# Designing a minibinder for a DUF3224 domain-containing protein

An isoleucine sits exposed on a strand of the target, a DUF3224 domain-containing protein, in a site that mixes nonpolar side chains with arginines and glycine-rich turns. A 64-residue minibinder meets this site with helix 1, helix 4 and a loop. All structures and binding changes here are computed, not measured.

Target sequence: MLGELIYEGRGKRTARTVLPMEGTAPRIEVSFEETGKLVGIEANFIGTYWAAIRSDGSVYGEGQGMIATREGDSVTLRGIGTGKLREGGAVSYRGSIIFHAPQKLARLNTVAGAFEFEVDAQGNTSMKMWEWK

Starting binder: MSDEDLALYVASILLLFAVFGTVSPESRRFLRGLDRSSFERLSKSYDPETMRVVRALVKKIRAQ

The two are predicted to dock like this:
Amino acid sequence: MLGELIYEGRGKRTARTVLPMEGTAPRIEVSFEETGKLVGIEANFIGTYWAAIRSDGSVYGEGQGMIATREGDSVTLRGIGTGKLREGGAVSYRGSIIFHAPQKLARLNTVAGAFEFEVDAQGNTSMKMWEWK
Amino acid sequence: MSDEDLALYVASILLLFAVFGTVSPESRRFLRGLDRSSFERLSKSYDPETMRVVRALVKKIRAQ
Repeated sequence: MLGELIYEGRGKRTARTVLPMEGTAPRIEVSFEETGKLVGIEANFIGTYWAAIRSDGSVYGEGQGMIATREGDSVTLRGIGTGKLREGGAVSYRGSIIFHAPQKLARLNTVAGAFEFEVDAQGNTSMKMWEWK
Repeated sequence: MSDEDLALYVASILLLFAVFGTVSPESRRFLRGLDRSSFERLSKSYDPETMRVVRALVKKIRAQ
């Protein structure tokens, strides 16, 4: 039951850092920037997430970000999800997002978002967020 | 090395490849050395789609 497409954008990975590890498996923090639209308004998205590998080959991740519209409004968000490692070094993430929005966009504050996030081996990103009705 | 440790190690190589776009010389040697028994052990931890990803990377490494 997905509803409105809240955000759609594309961009690039801008930073990668190694985080403190539990054991020997890597934990990586990744930052990215996108251009796109938030509820139909041109916007920029800046995000940072961390990813941890599990022994079944799945990825667990959590992150946060900010989307700023050309009209001067901004929304922050937090996300949690799981990733699938793809051939050629791509990763496909799926999960949930919650928003913190100003009064003009306050309807987002009671929206549970569902997202699709794709990162290819060159660091190109693509994000879509829908309302989970 | 336990089945779980083997699976975690190979999955770690996959994540680093996805994030950094390369596989270290040590990891390349390890992947080139995986045999049929190794793939059977990995399949205890990975689903078929993940196994295809591993096999594709190993094939790529061996072709270099």

Each variant is made from the best design so far, called the template, and compared with it. Mutations are always in the binder.

1. Are L15E and F17Y tolerated together without loss of predicted affinity? In helix 1, L15 rests on target I53, and F17 lies against target G88 and G89. Prediction: No, affinity falls sharply. The variant has no reliable bound position. A charged glutamate probably suits the nonpolar isoleucine poorly, although the tyrosine may share the blame.

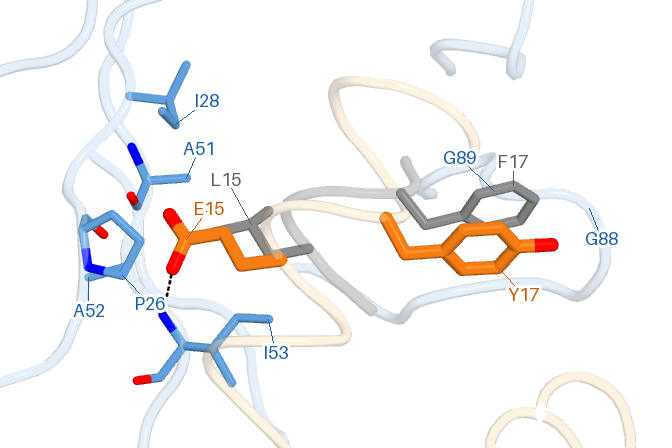
L15E and F17Y near target I53, G88 and G89, with old side chains gray, new ones orange and target residues blue. In every panel, a dashed line is a polar contact in that particular model; only those that persist from model to model count as bonds in the text.

2. True or false: is the Y46R variant expected to bind less tightly than the template? Y46, in a binder loop, lies against target D56 and G57. Prediction: True, it binds far less tightly. No dependable complex emerges. Arginine could in principle pair with the aspartate, so the result suggests that tyrosine's ring matters more here than an opposite charge.

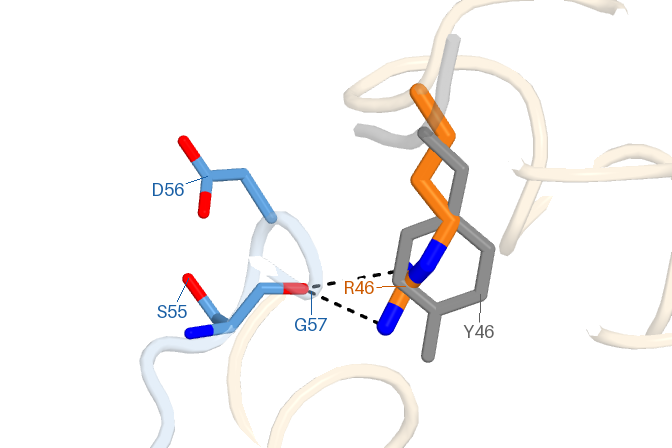
Y46R beside target S55, D56 and G57.

3. What do V19F and Y46M do to modelled affinity? V19, in helix 1, hydrogen-bonds through its backbone to target R13 and R16 and touches R16 and I28, while Y46 covers target D56 and G57. Prediction: They lower it. F19 reaches target I28, V30 and A51 but keeps only the hydrogen bond to R16. M46 retains only target D56, and binder A7 picks up target S55. The lost contacts may outweigh the new ones, but either mutation could be responsible.

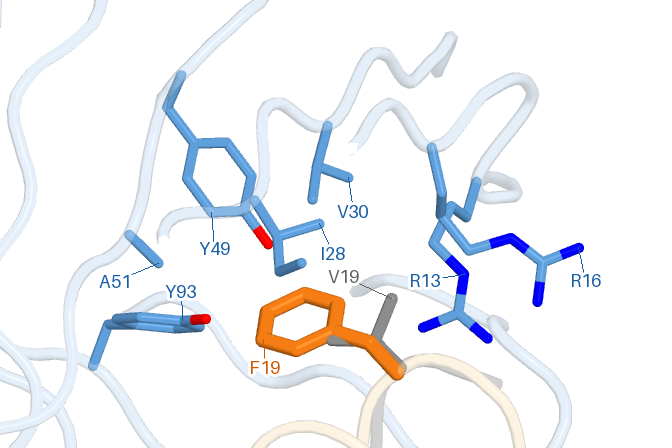
V19F among target R13, R16, I28, V30 and A51.

4. How would you describe the impact of F20T on predicted binding? F20, in helix 1, leans on target R16. Prediction: Negative, most likely. T20 only grazes that arginine, though the backbone of binder A18 gains a hydrogen bond to target R13. Threonine offers less surface and is less suited to a helix, and either could explain the decline.

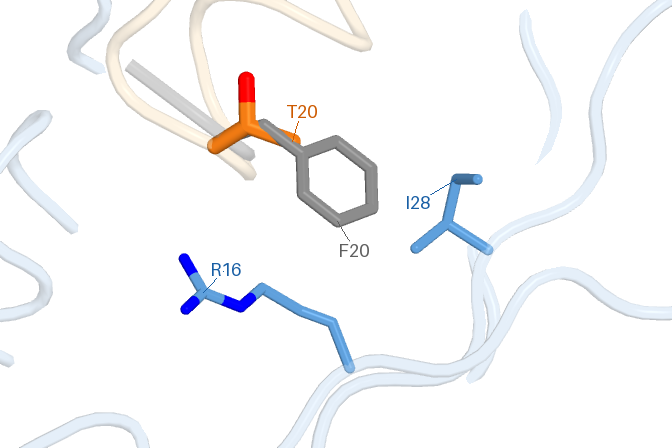
F20T next to target R16 and I28.

5. Is predicted binding preserved with E4K and S12L? Both are in helix 1, where E4 just brushes target S55 and S12 sits against target P26. Prediction: No, it is greatly reduced. The binder cannot be placed with confidence. Leucine may be too bulky beside the proline, but its effect cannot be separated from the charge reversal at binder position 4.

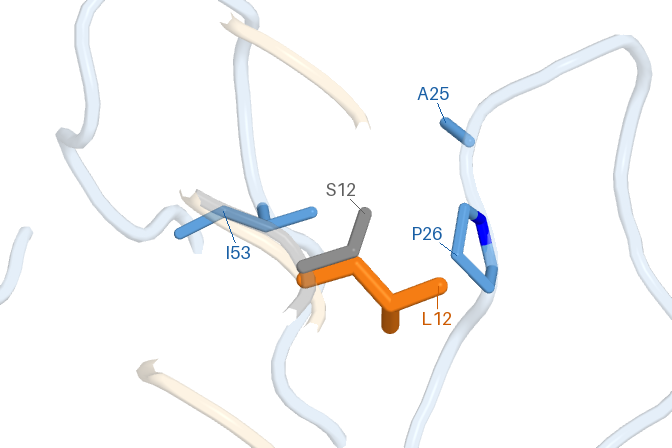
S12L near target A25, P26 and I53.

6. Are A11V and V53R tolerated without loss of computed affinity? A11, in helix 1, touches target I53, and the binder's own V53, in helix 4, touches target R86 and E87. Prediction: No, much of the affinity is lost. The bound arrangement becomes uncertain. Valine may crowd a space that fits alanine, or the new arginine may be repelled by target R86.

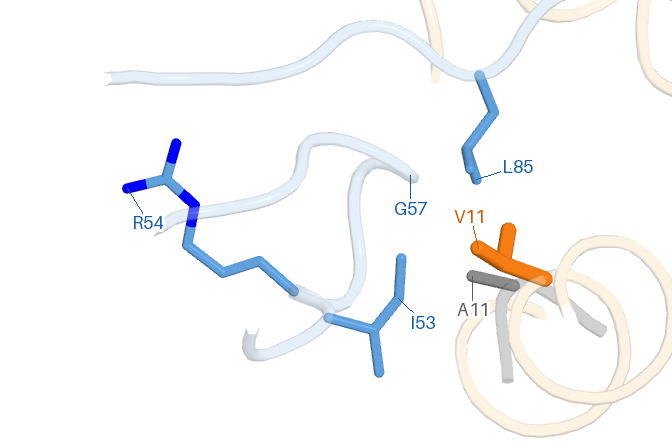
A11V overlaid on the template's pose, with target I53, R54, G57 and L85.

7. True or false: do V19D and Y46K weaken predicted binding? V19 meets target R13, R16 and I28, and Y46 meets target D56 and G57. Prediction: True, and by a wide margin. No trustworthy binding mode appears, even though each new charge has an opposite charge nearby in the template. Those pairings probably cannot repay the loss of nonpolar contact and the cost of drawing charged groups out of water.

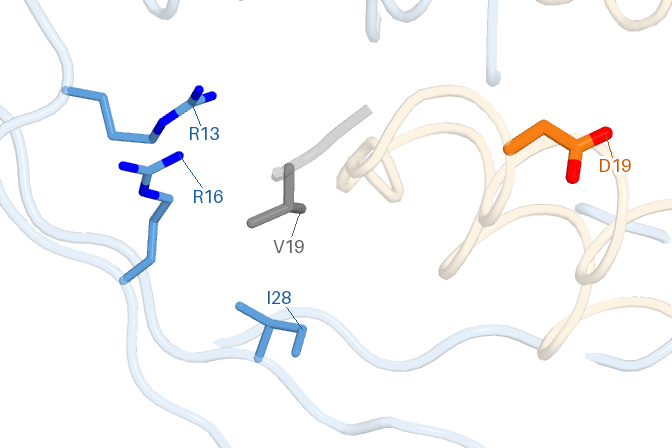
V19D superimposed on the template's pose, beside target R13, R16 and I28.

8. What do Y46T and V53E do to expected affinity? Y46 rests on target D56 and G57, and binder V53 on target R86 and E87. Prediction: They lower it steeply. The complex is too uncertain for its contacts to be read. Plausible causes are the missing tyrosine ring and a new negative charge close to target E87. The starting design is still the template.

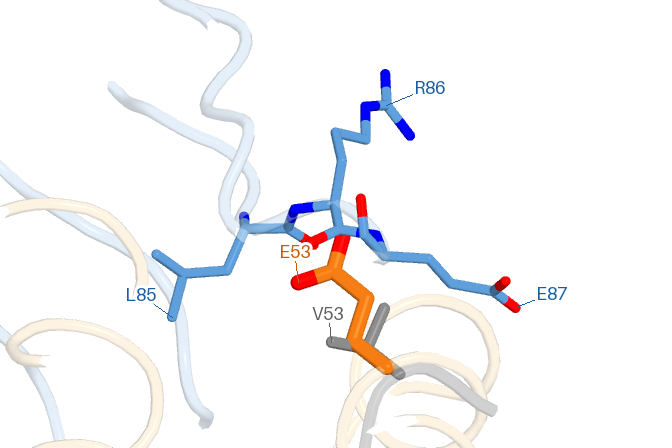
V53E placed on the template's pose, with target L85, R86 and E87.

9. How would you describe the impact of L15F on modelled binding? L15 contacts target I53 from helix 1. Prediction: Positive, most likely. F15 keeps that contact and also reaches target P26, I28, A51 and V59, while binder F20 no longer leans on target R16. The larger ring appears to fill a nonpolar patch that leucine only partly covers. L15F is carried forward into the new template.

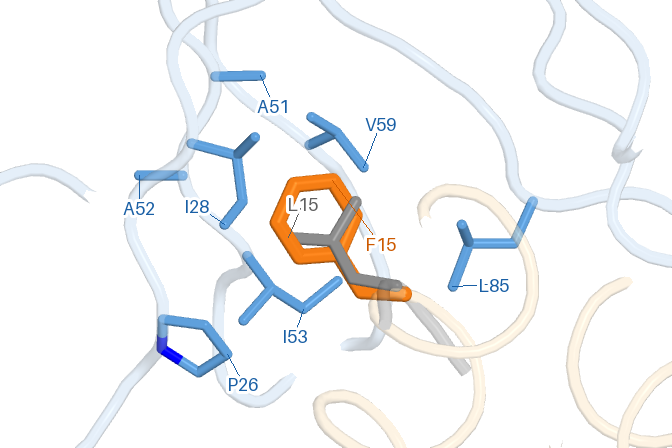
L15F among target P26, I28, A51, I53 and V59.

10. Is computed binding preserved in the F17K variant? The ring of F17 lies over target G88 and G89. Prediction: No, it is reduced. K17 makes no consistent contact with the target. Binder E4 now touches target S55, and binder F20 touches target R16 and I28, without making up the loss. Glycines leave their backbone exposed, which probably suits a flat ring better than a flexible, charged chain.

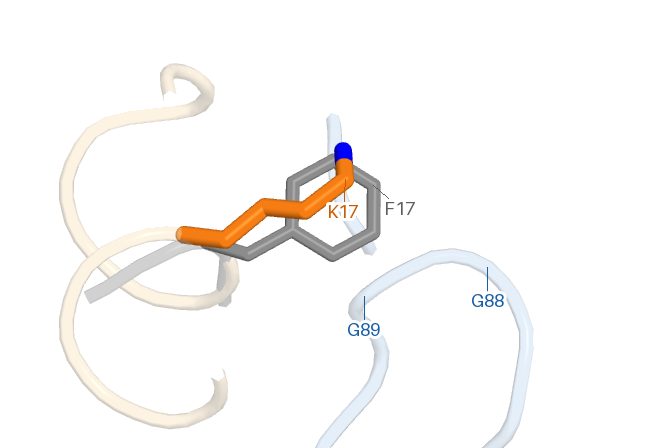
F17K beside target G88 and G89.

11. Is F15M tolerated without loss of predicted affinity? F15 spans target P26, I28, A51, I53 and V59. Prediction: No, affinity drops. M15 keeps target I28, A51 and I53 and adds A52, but gives up P26 and V59. Methionine is also nonpolar, so the difference is likely one of shape: a narrow chain covers this patch less fully than a broad ring.

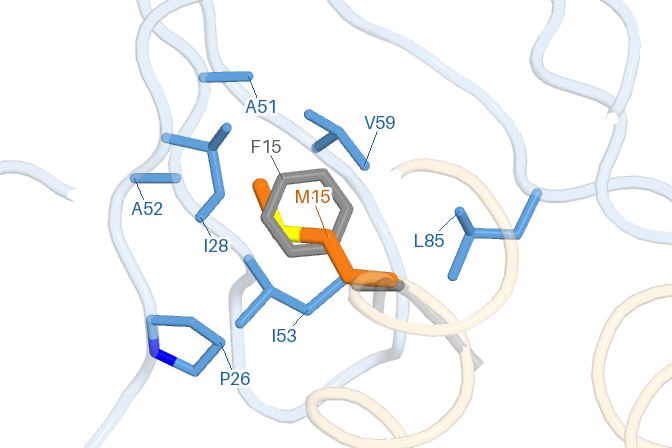
F15M with target P26, I28, A51, A52, I53 and V59.

12. True or false: is the variant with S12Y and F17L expected to bind less tightly than the template? S12 adjoins target P26, and F17 covers target G88 and G89. Prediction: True, it binds much less tightly. Y12 still meets target P26, but L17 keeps only target G89. Binder L8 also loses target A25, and binder L16 loses target P26. The tyrosine may push that target loop away while leucine covers the glycines less well, though neither effect is isolated here.

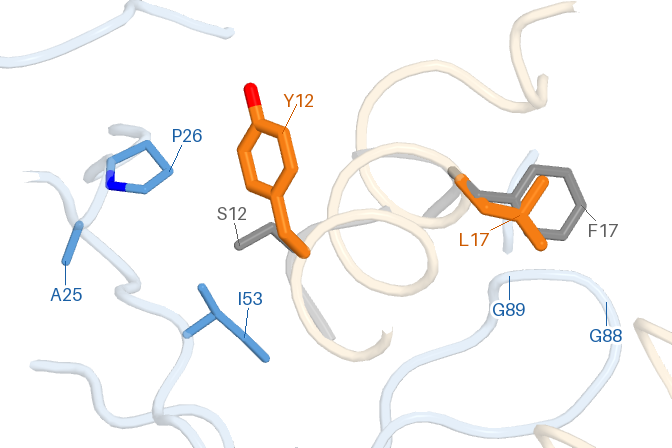
S12Y and F17L near target A25, P26, G88 and G89.

13. What do F15Y and Y46N do to computed affinity? F15 occupies the nonpolar patch around target I28 and I53, and Y46 lies on target D56 and G57. Prediction: They lower it drastically. No convincing bound structure results. Burying a hydroxyl in the patch could be costly, but losing the ring at binder position 46 might be enough by itself.

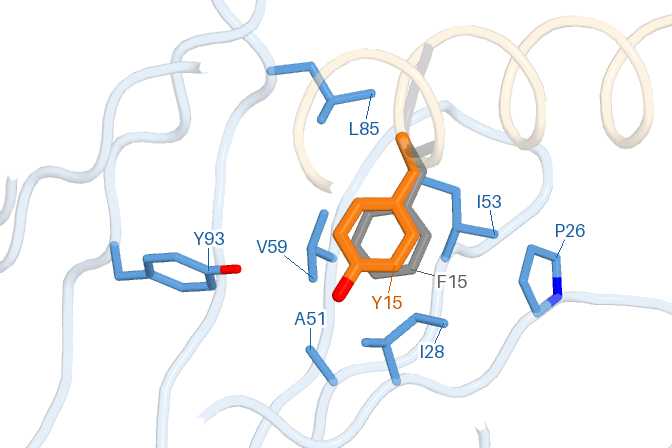
F15Y among target I28, A51, I53, V59 and Y93.

14. How would you describe the impact of L14M on predicted binding? L14, in helix 1, rests against target L85. Prediction: Negligible, most likely. M14 touches the same leucine, which suggests that this contact accepts another nonpolar side chain of similar size. The template keeps L14.

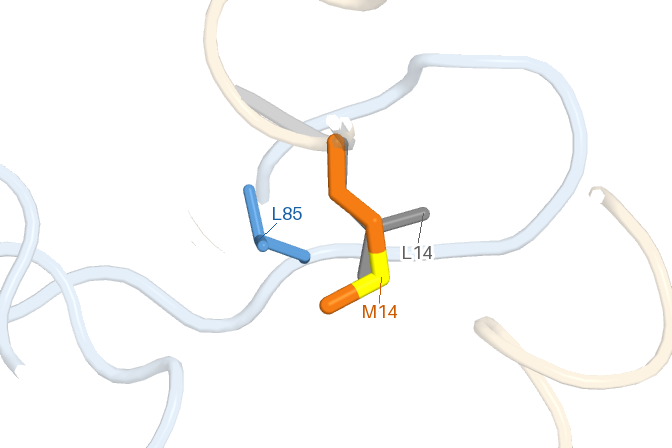
L14M against target L85.

15. Is modelled binding preserved with L14I and V19M? L14 touches target L85, while V19 touches target R16 and I28 and makes backbone hydrogen bonds to R13 and R16. Prediction: Preserved and improved. I14 stays on target L85. M19 keeps its backbone hydrogen bonds and now lies against target I28 and V30, and the backbone of binder A18 gains a bond to target R13. Methionine's flexibility may let it reach more nonpolar surface without disturbing the backbone, but the gain belongs to the pair. Both mutations join the template.

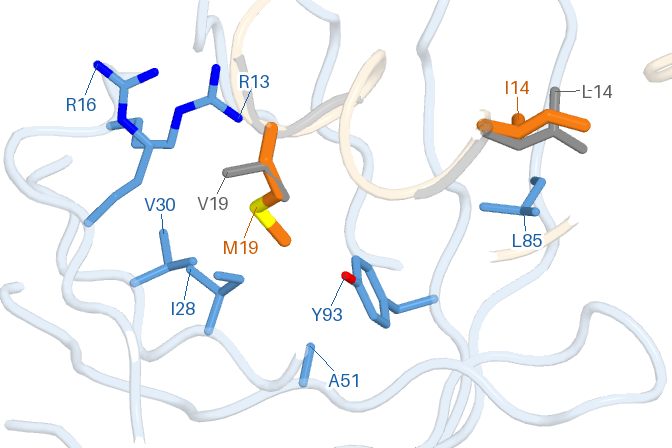
L14I and V19M with target R13, R16, I28, V30 and L85.

16. Is F15I tolerated without loss of expected affinity? F15 still contacts target P26, I28, A51, I53 and V59. Prediction: No, the loss is large. I15 touches only target I53. Isoleucine, shorter and branched close to the backbone, apparently cannot reach across the patch.

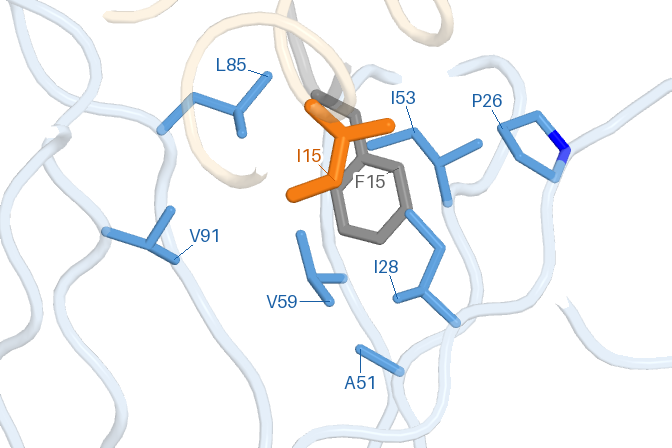
F15I near target P26, I28, A51, I53 and V59.

17. True or false: do L8I and F17H weaken predicted binding? L8, in helix 1, meets target A25, R54 and S55, and F17 lies on target G88 and G89. Prediction: True, the variant binds less tightly. I8 keeps leucine's contacts and adds target I53, but H17 only skims the glycines, and binder V53 loses a contact with target L85. The smaller, more polar ring is a plausible cause, in line with F17K, although L8I may contribute.

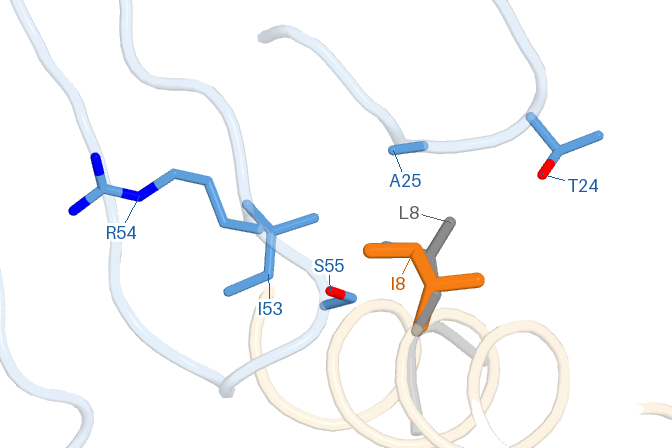
L8I beside target A25, I53, R54 and S55.

The best design overall is variant 15, which carries L14I, L15F and V19M. It is predicted to bind better than the starting design, and its interface is modelled with confidence.

Final binder: MSDEDLALYVASIIFLFAMFGTVSPESRRFLRGLDRSSFERLSKSYDPETMRVVRALVKKIRAQ

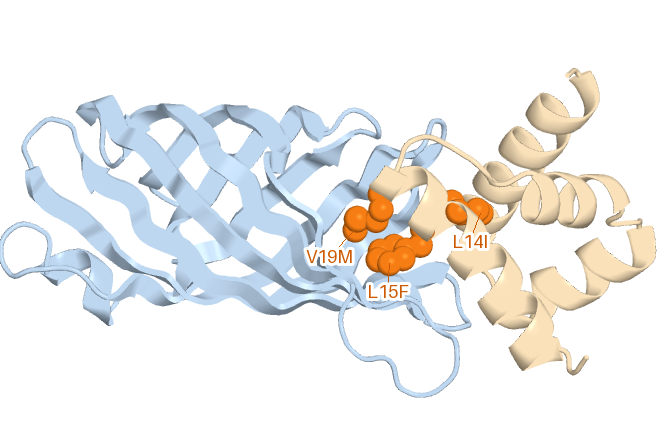
The final complex, with the target pale blue, the binder pale orange and the side chains changed by L14I, L15F and V19M as orange spheres.

Against this target, the predictions favor a largely nonpolar face on helix 1. The clearest preference is for phenylalanine at binder position 15, spread over target P26, I28, A51, I53 and V59, where leucine, methionine and isoleucine all do less well. Binder position 14 takes a medium-sized nonpolar side chain against target L85. Methionine at binder position 19, favored together with I14, reaches target I28 and V30 while the binder's backbone hydrogen-bonds to target R13 and R16.

Around this core, the predictions favor keeping the binder's aromatic rings: F17 on target G88 and G89, and Y46 on target D56 and G57. Binder F20 is preferred to threonine in the starting design, although it is not among the final contacts. Small residues seem safest at binder positions 11 and 12, as does valine at binder position 53, but that evidence comes only from paired mutations. The changes to avoid are shrinking the rings and replacing nonpolar or aromatic contacts with charged side chains, even where the target offers an opposite charge nearby.